The target is the Sporulation initiation factor Spo0A C-terminal domain-containing protein.

Target sequence: MRQMVEKELLLLGAPTGRLGYAQMACAIELILSESQILSTTRVLYPKVAKICGTKPARIERNVREEIRAIWDYGNQARLDTMFYNRDKYPPGNKEFLYTVAKHLEQALSV

Starting antibody Fv, numbered sequentially along each chain: VH: QITLKESGPTLVKPTQTLTLTCTFSGFSLAFGYISVSWIRQPPGKALEWLALIDASDSEYNNPSLKSRLTVTKDTSKNQVVLTMTNMDPVDTATYYCARAGFLGFFLYWGQGTLVTVSS VL: DIQMTQSPSSLSTSVGDRVTITCRASQGIDNYLAWYQQKPGKAPKLLIYEASTLQSGVASRFSGSGSGTDFTFTISSLQPEDVATYFCQQSLELPTTFGQGTKLEIK

In silico complex, binder last:
Amino acid sequence: MRQMVEKELLLLGAPTGRLGYAQMACAIELILSESQILSTTRVLYPKVAKICGTKPARIERNVREEIRAIWDYGNQARLDTMFYNRDKYPPGNKEFLYTVAKHLEQALSV
Amino acid sequence: QITLKESGPTLVKPTQTLTLTCTFSGFSLAFGYISVSWIRQPPGKALEWLALIDASDSEYNNPSLKSRLTVTKDTSKNQVVLTMTNMDPVDTATYYCARAGFLGFFLYWGQGTLVTVSS
Amino acid sequence: DIQMTQSPSSLSTSVGDRVTITCRASQGIDNYLAWYQQKPGKAPKLLIYEASTLQSGVASRFSGSGSGTDFTFTISSLQPEDVATYFCQQSLELPTTFGQGTKLEIK
């Protein structure tokens, strides 16, 4: 459900005025709902791009910029509950998206 | 609590079509981020994944059983249905439905139903 | 398809012993690996996921390690209730595939 994904991104402090917010929310929703999302480059970004009316390379960049904003200026305490050995630099897009998806999936299982 | 239960015939003749139903309790197929798989285990042998239907209603089948399998979902009945055509004695197995998250690990399993294929 | 090869196929040992079972993937699967326990006439029970993460409610004597192609499942001190068949599963790509199993018995 898209609303649950967006709620989590807001709790993490994701800036909503960037294109990457909606694109990241779409990406996480697809990861949770489709079983063949094994590659961000070959599968995920093309699907998000089609839904959002843009190119896959723009999805990759916009998502990376959104993650950077969350990492630098978002909810540090909540990030610490998801990323135990947090580096100064954000994780790659796949690691971040799958970590959030895993967190949401665990919440749905209870 | 989440539970799954398989139902359907336990004896099928060669060439017949098998129809098995998986019924969910404690969770709605309409509102979840889940996939439902069918997995079989011949007596004394390894588990073999057959097919799944995901939350987007996309169906995926094991290529080794090409075109014999159809998986459908009825969200109003909270059920997933496996149809397997042209049954053969080698298809004798316990059939499970199981639920996996997006990482593909099966936390929830039905009890299984033994399907015997013989004349 | 990714083939999962499990070793040994059977094992007989004593209560209190350390048990080690291995699983090898035919190609790299990162940490997309689970271990299951199955008792006769029962559905499999998930013990370990993501190669090393213990499922909630599973005894701490069970553990897993490895990444890539080589994976190890360990019971630190075998208990009588651990008599079962154990198998691995890769979930990186469809068809998801299972090891052939290791039957564990007590001497």

All structures and binding outcomes described here are computed predictions, not experimental measurements.

## Step 1: Heavy-chain Y108W

Heavy-chain Y108, which hydrogen-bonds to the backbone of target S109, becomes tryptophan. The change does not appreciably alter predicted affinity, and the starting design is kept. The tryptophan makes no lasting contact with the target, suggesting that the tyrosine's hydrogen bond contributes little.

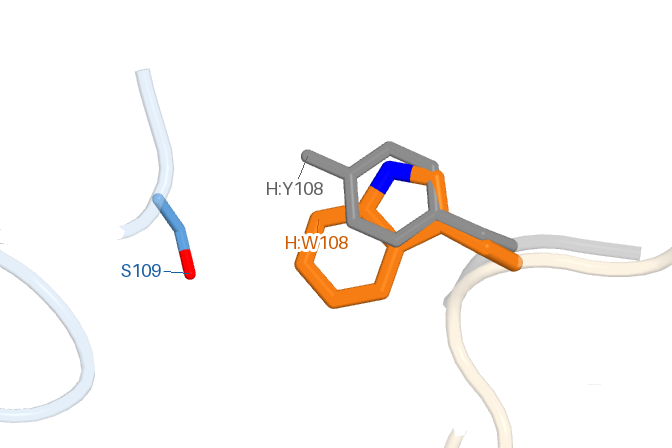
Heavy-chain Y108W beside target S109, with the old side chain in gray, the new one in orange and the target in blue. Here and below, any dashes link polar atoms that lie close in one sampled model; the text counts only contacts that most of the models share.

## Step 2: Heavy-chain F27R and G101L, light-chain E50V and L92V

Light-chain E50 forms a salt bridge with target K102, while heavy-chain F27 and G101 and light-chain L92 only graze target L108, E105 and L38, respectively. The variant's predicted affinity falls sharply, and it is discarded. No reliable binding arrangement emerges. Removing the salt bridge may contribute, but its effect cannot be separated from the others.

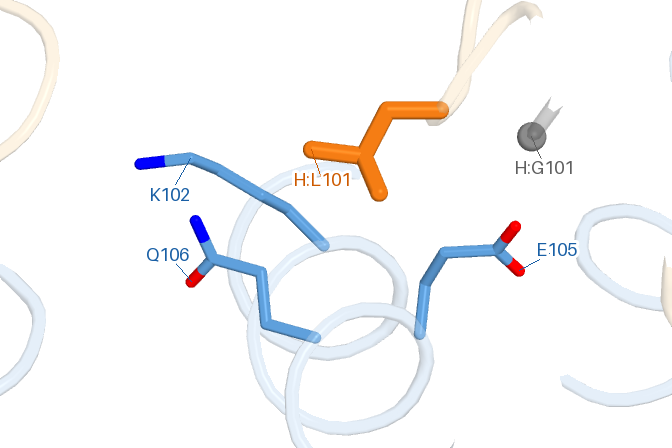
Heavy-chain G101L with target K102, E105 and Q106.

## Step 3: Heavy-chain Y33K and G101N, light-chain Y49N and E50F

Heavy-chain Y33 lies against target M1, L32 and L108 and hydrogen-bonds to the M1 backbone. Light-chain E50 pairs with target K102, while heavy-chain G101 and light-chain Y49 brush target E105 and Q106. The result is much poorer predicted binding, and the set is dropped. The binder's placement is uncertain, possibly because a charge enters a hydrophobic patch as the salt bridge disappears.

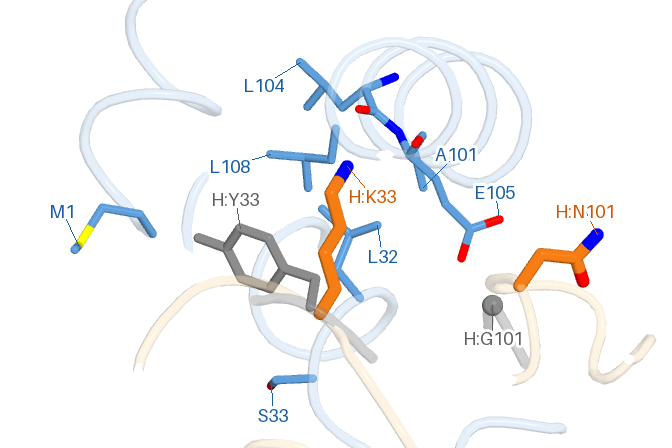
Heavy-chain Y33K and G101N, overlaid on the earlier design's pose, near target M1, L32, E105 and L108.

## Step 4: Heavy-chain D54H and G101N

Heavy-chain D54 hydrogen-bonds to the backbone of target S35, and heavy-chain G101 is just within reach of target E105. Replacing both leaves a far weaker predicted binder, which is not kept. Without a dependable model of the complex, the loss cannot be traced to either substitution.

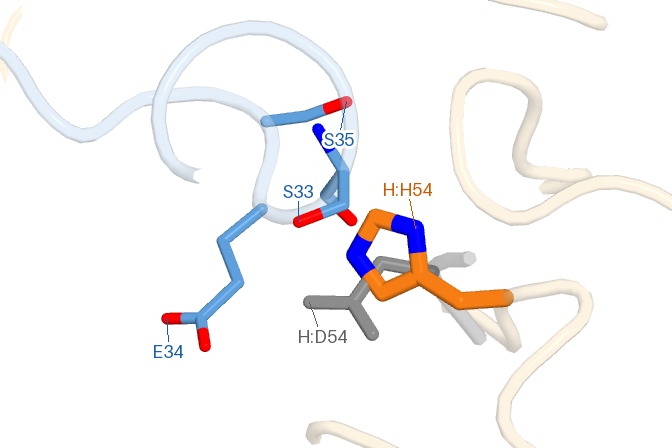
Heavy-chain D54H with target S33, E34 and S35.

## Step 5: Heavy-chain S35Y and Y60H

Heavy-chain S35 lightly touches the target's own S35, and heavy-chain Y60 rests on target Q36. Together the substitutions greatly decrease predicted affinity and are rejected. The complex is not modelled with confidence. Tyrosine may crowd the target loop, or histidine may support it less well.

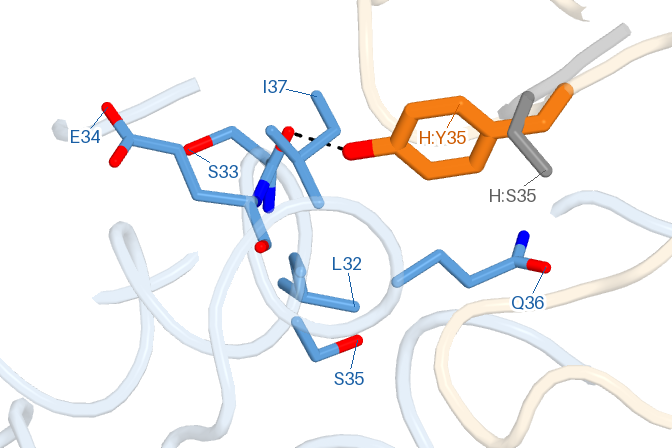
Heavy-chain S35Y with target L32 through I37.

## Step 6: Heavy-chain A55V, light-chain E93R

Heavy-chain A55 sits against target S33, their backbones hydrogen-bonded, whereas light-chain E93 has no stable target contact. The variant's predicted affinity drops steeply, so the starting design stands. No clear binding mode is found. A branched valine could hinder the close approach to target S33, although the light-chain charge reversal may also matter.

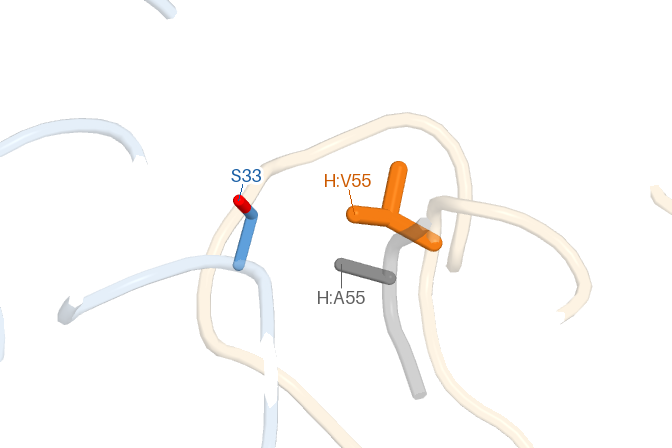
Heavy-chain A55V, overlaid on the earlier design's pose, beside target S33.

## Step 7: Heavy-chain Y33F, R99T and F102Y, light-chain L94Y

Heavy-chain F102 nestles among target I31, L32, Y98, A101, K102 and E105, and heavy-chain Y33 covers target M1, L32 and L108. Heavy-chain R99 grazes target S109, and light-chain L94 meets target Q36. Predicted binding is much poorer, and no substitution is retained. The variant cannot be placed reliably. One plausible cost is burying a hydroxyl in the largely nonpolar pocket around heavy-chain F102.

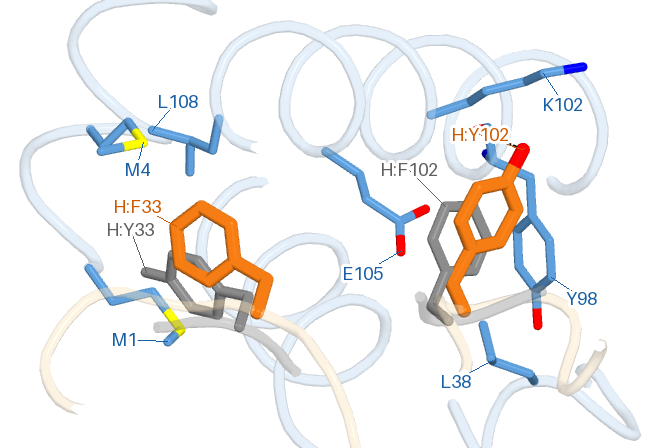
Heavy-chain F102Y and Y33F with target residues including M1, Y98, K102 and L108.

## Step 8: Heavy-chain S58N and G101S

Heavy-chain S58 has no persistent target contact, and heavy-chain G101 only skims target E105. The substitutions leave a far stronger predicted binder, which becomes the best design so far. Heavy-chain S101 now hydrogen-bonds to target E105 and heavy-chain N58 brushes target E34, while light-chain L94 loses its packing against target Q36. The hydroxyl-to-carboxylate bond is a plausible source of the gain, though neither substitution is tested alone.

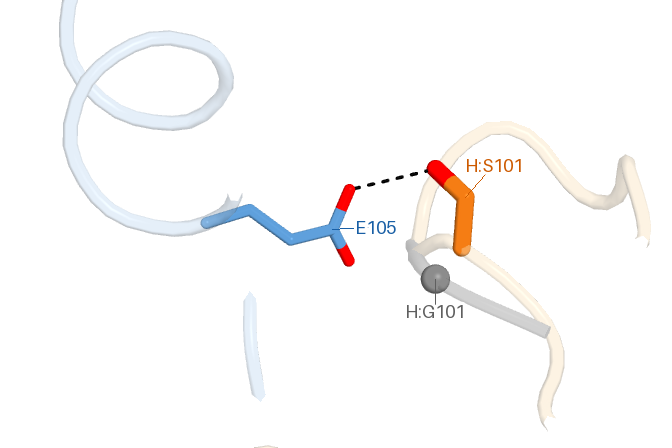
Heavy-chain G101S with target E105.

## Step 9: Light-chain E93T

Light-chain E93, now in faint contact with target S39, becomes threonine. The change leaves predicted affinity about the same and is not adopted. Threonine grazes target L38, and heavy-chain D54, R99 and L103 gain contacts with target E34, S109 and Y98, respectively. This peripheral position appears not to need a negative charge.

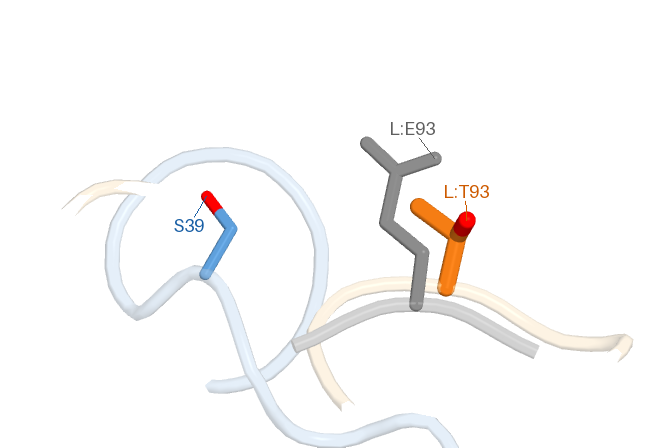
Light-chain E93T with target S39.

## Step 10: Heavy-chain D54N and A55N

Heavy-chain D54 and A55 hydrogen-bond to the target backbone at S35 and S33, respectively. With asparagine at both positions, predicted affinity decreases greatly, and the pair is discarded. No trustworthy complex results. Losing the carboxylate, enlarging the alanine, or both may spoil the fit along this stretch of the target.

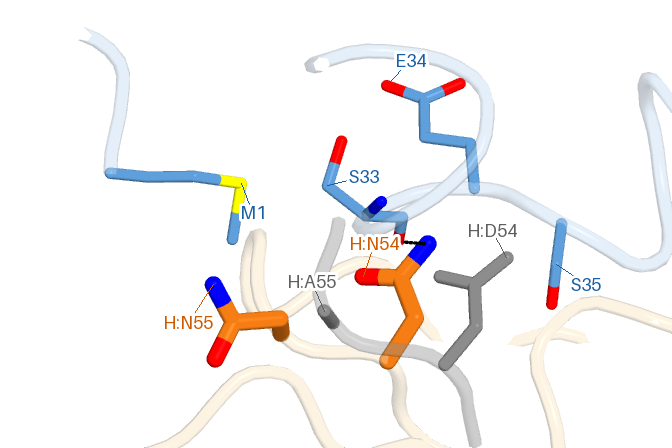
Heavy-chain A55N and D54N with target M1, S33, E34 and S35.

## Step 11: Heavy-chain Y33F and S56K

Heavy-chain Y33 bonds to the backbone of target M1 within the hydrophobic patch, and heavy-chain S56 hydrogen-bonds to target S33 and touches E34. Predicted binding is essentially unaffected, and the best design so far stays.

Both positions lose their hydrogen bonds, but phenylalanine contacts target M1, M4, L32 and L108, and lysine lies along target S33 and E34. Contacts also appear elsewhere, including a hydrogen bond from light-chain Y32 to target K94. The lost bonds seem either dispensable or compensated.

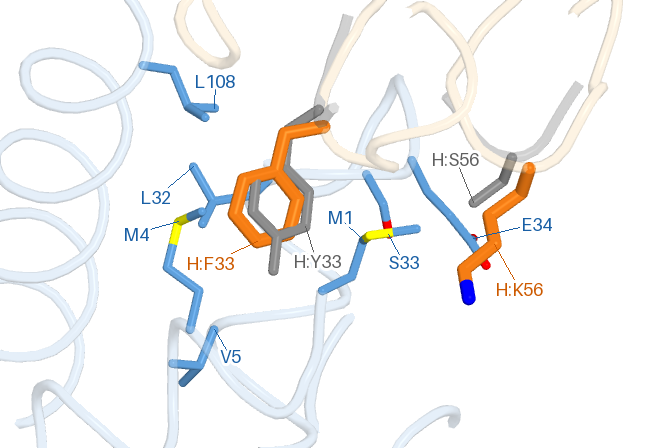
Heavy-chain Y33F and S56K with target M1, M4, L32, S33, E34 and L108.

## Step 12: Heavy-chain G32L, Y33I and S101D, light-chain Y32F

In the heavy chain, G32 grazes target M1, Y33 covers the hydrophobic patch and S101 bonds to target E105. Light-chain Y32 rests on target L38. The substitutions leave a much weaker predicted binder and are dropped. Its position on the target is unresolved. Repulsion between the new aspartate and target E105 is a reasonable suspect, though it is not isolated.

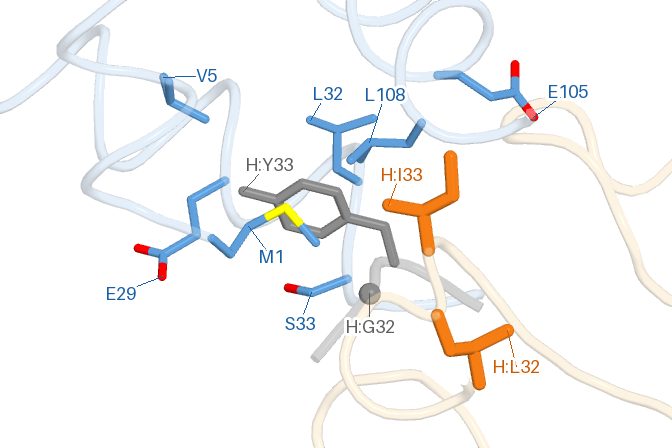
Heavy-chain Y33I and G32L with target residues including M1, L32 and L108.

## Step 13: Heavy-chain S35H

Heavy-chain S35, which scarcely reaches target S35, becomes histidine. The change increases predicted affinity and is carried forward. Histidine hydrogen-bonds to the backbone of target L32 and presses against target S33, while heavy-chain L52 loses its packing with target S35. The imidazole probably spans a gap that serine cannot, while being more compact than the tyrosine of step 5.

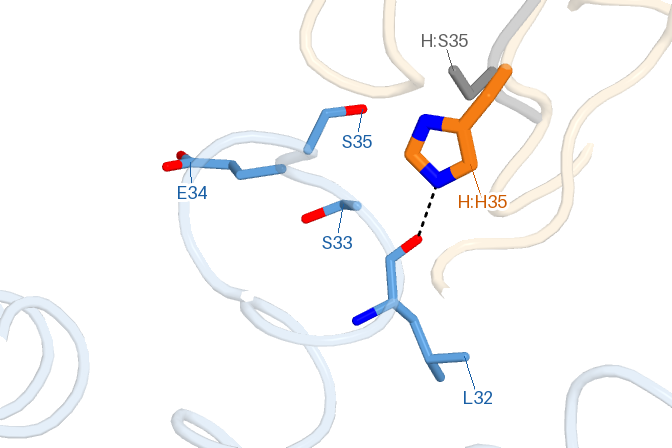
Heavy-chain S35H with target L32, S33, E34 and S35.

## Step 14: Heavy-chain L52Q and D54E

Heavy-chain L52 now only brushes target S35, and heavy-chain D54 touches target E34 and bonds to the target S35 backbone. The variant's predicted affinity is maintained, and it is not adopted. Both new side chains hydrogen-bond to target S35. However, heavy-chain A55 loses its backbone bond to target S33 and heavy-chain Y60 its packing with target S35, so gains and losses may cancel.

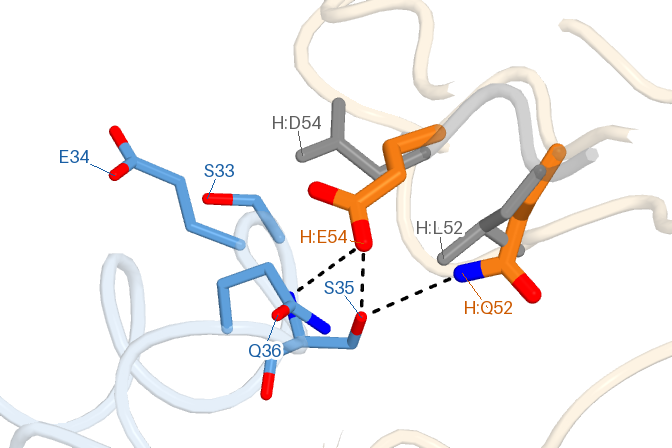
Heavy-chain D54E and L52Q with target S33 through Q36.

## Step 15: Heavy-chain S101R and Y108T

Heavy-chain S101 hydrogen-bonds to target E105, and heavy-chain Y108 to the backbone of target S109. The outcome is poorer predicted binding, and the pair is rejected. Arginine forms a salt bridge with target E105, while threonine makes no steady contact. Since losing the same backbone bond costs little in step 1, arginine's bulk may outweigh its charge pairing, but the contacts do not settle this.

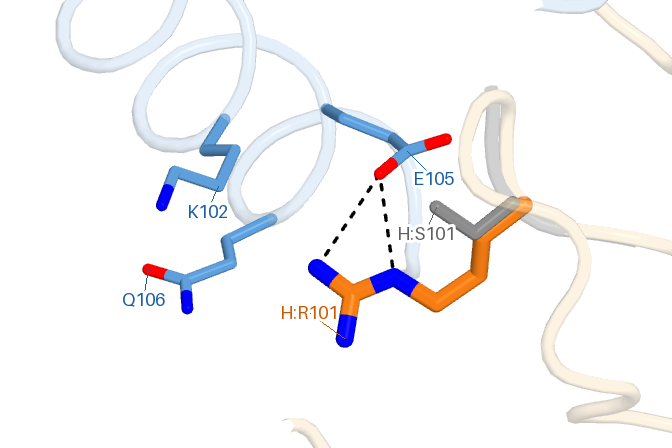
Heavy-chain S101R with target K102, E105 and Q106.

## Step 16: Heavy-chain D54Y

Heavy-chain D54, which contacts target E34 and the target S35 backbone, becomes tyrosine. This leaves a weaker predicted binder, so aspartate stays. Tyrosine keeps the backbone hydrogen bond and spreads over target E34, S35 and Q36. Among other shifts, heavy-chain Y33 loses target L108 and heavy-chain Y60 loses target S35, suggesting that the ring is accommodated at the expense of packing elsewhere.

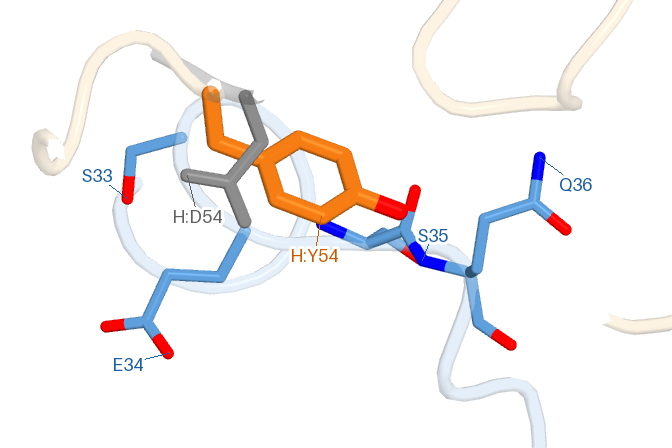
Heavy-chain D54Y with target S33 through Q36.

## Step 17: Heavy-chain Y33I and Y108L, light-chain Y32M and L92W

Heavy-chain Y33 contacts target M1, E29, L32, S33 and L108, and heavy-chain Y108 bonds to the target S109 backbone. Light-chain Y32 rests on target L38, which light-chain L92 grazes. Together the substitutions increase predicted affinity, and all are carried forward.

Isoleucine fits against target M4, L32 and L108, tryptophan brushes target I37 and L38, and the new leucine and methionine have no stable target contacts. Heavy-chain I2 and D54 gain packing with target L108 and S35, while heavy-chain S101 loses its bond to target E105. A better hydrophobic fit may explain the gain, but no single substitution can be credited. Y33I also occurs in step 12, so that loss probably depends on its companions.

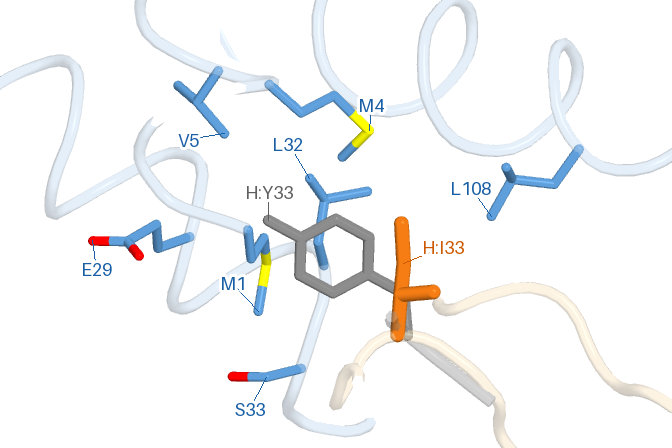
Heavy-chain Y33I with target residues including M1, M4, L32 and L108.

## Step 18: Heavy-chain L52I, D54L, A55L and L107P

In the heavy chain, L52 skims target S35, D54 and A55 bond to the target backbone at S35 and S33, and L107 lies against target E105. Predicted binding is far poorer, and the set is discarded. Both hydrogen bonds vanish, although the new leucines touch target E34, S33 and M1. Isoleucine and proline make no lasting contact, and heavy-chain F31 loses target M1 and M4. Lost polar pairing likely contributes, and proline may also distort CDR-H3.

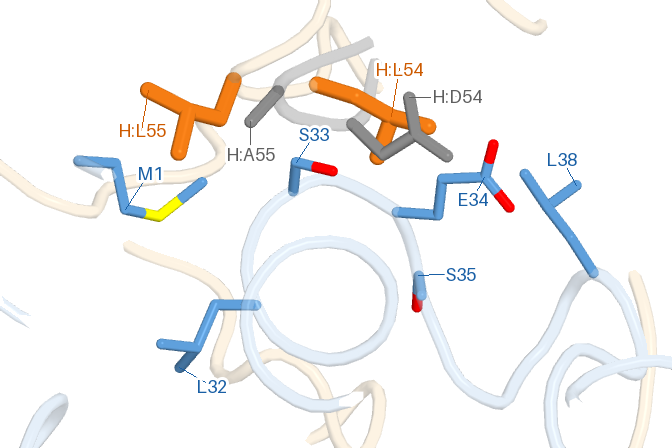
Heavy-chain D54L and A55L with target residues including M1, S33, E34 and S35.

## The resulting design

The best design overall comes from step 17 and is predicted to bind far better than the start, with a confidently modelled interface. It carries heavy-chain Y33I, S35H, S58N, G101S and Y108L, and light-chain Y32M and L92W.

Final sequence: VH: QITLKESGPTLVKPTQTLTLTCTFSGFSLAFGIIHVSWIRQPPGKALEWLALIDASDNEYNNPSLKSRLTVTKDTSKNQVVLTMTNMDPVDTATYYCARASFLGFFLLWGQGTLVTVSS VL: DIQMTQSPSSLSTSVGDRVTITCRASQGIDNMLAWYQQKPGKAPKLLIYEASTLQSGVASRFSGSGSGTDFTFTISSLQPEDVATYFCQQSWELPTTFGQGTKLEIK

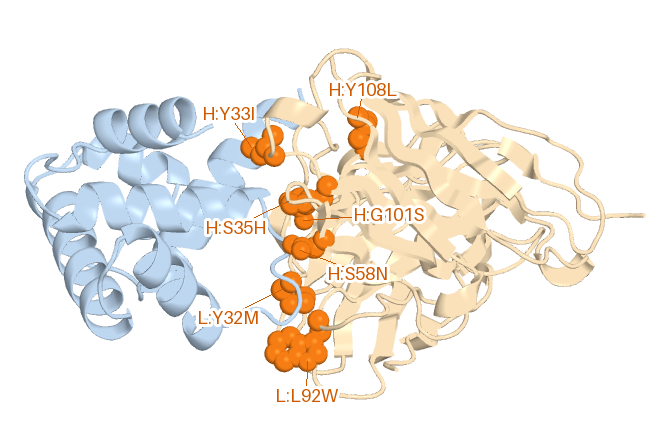
The final complex, with the target in pale blue, the binder in pale orange and side chains that differ from the start as orange spheres.

## What the predictions favor

The predictions favor nonpolar side chains against the target's helices. Heavy-chain F102 fills the pocket lined by target I31, L32, Y98 and A101. Heavy-chain position 33 covers target L32 and L108, where isoleucine, phenylalanine and tyrosine can each serve.

Along target L32 to S35, they favor hydrogen bonds to the backbone, with histidine at heavy-chain position 35, an acidic residue at 54 and a small alanine at 55. The histidine is the only gain shown by a substitution made alone. The better designs also keep serine at heavy-chain position 101 near target E105, and light-chain E50 paired with target K102. Heavy-chain position 108 and light-chain position 93 tolerate some change.

Tyrosine at heavy-chain position 54 is disfavored. On the weaker evidence of combined substitutions, so are enlarging heavy-chain A55, placing a charge at heavy-chain position 33 or 101, adding a hydroxyl to heavy-chain F102 and removing light-chain E50. An added contact does not guarantee better predicted binding, particularly when it displaces existing ones.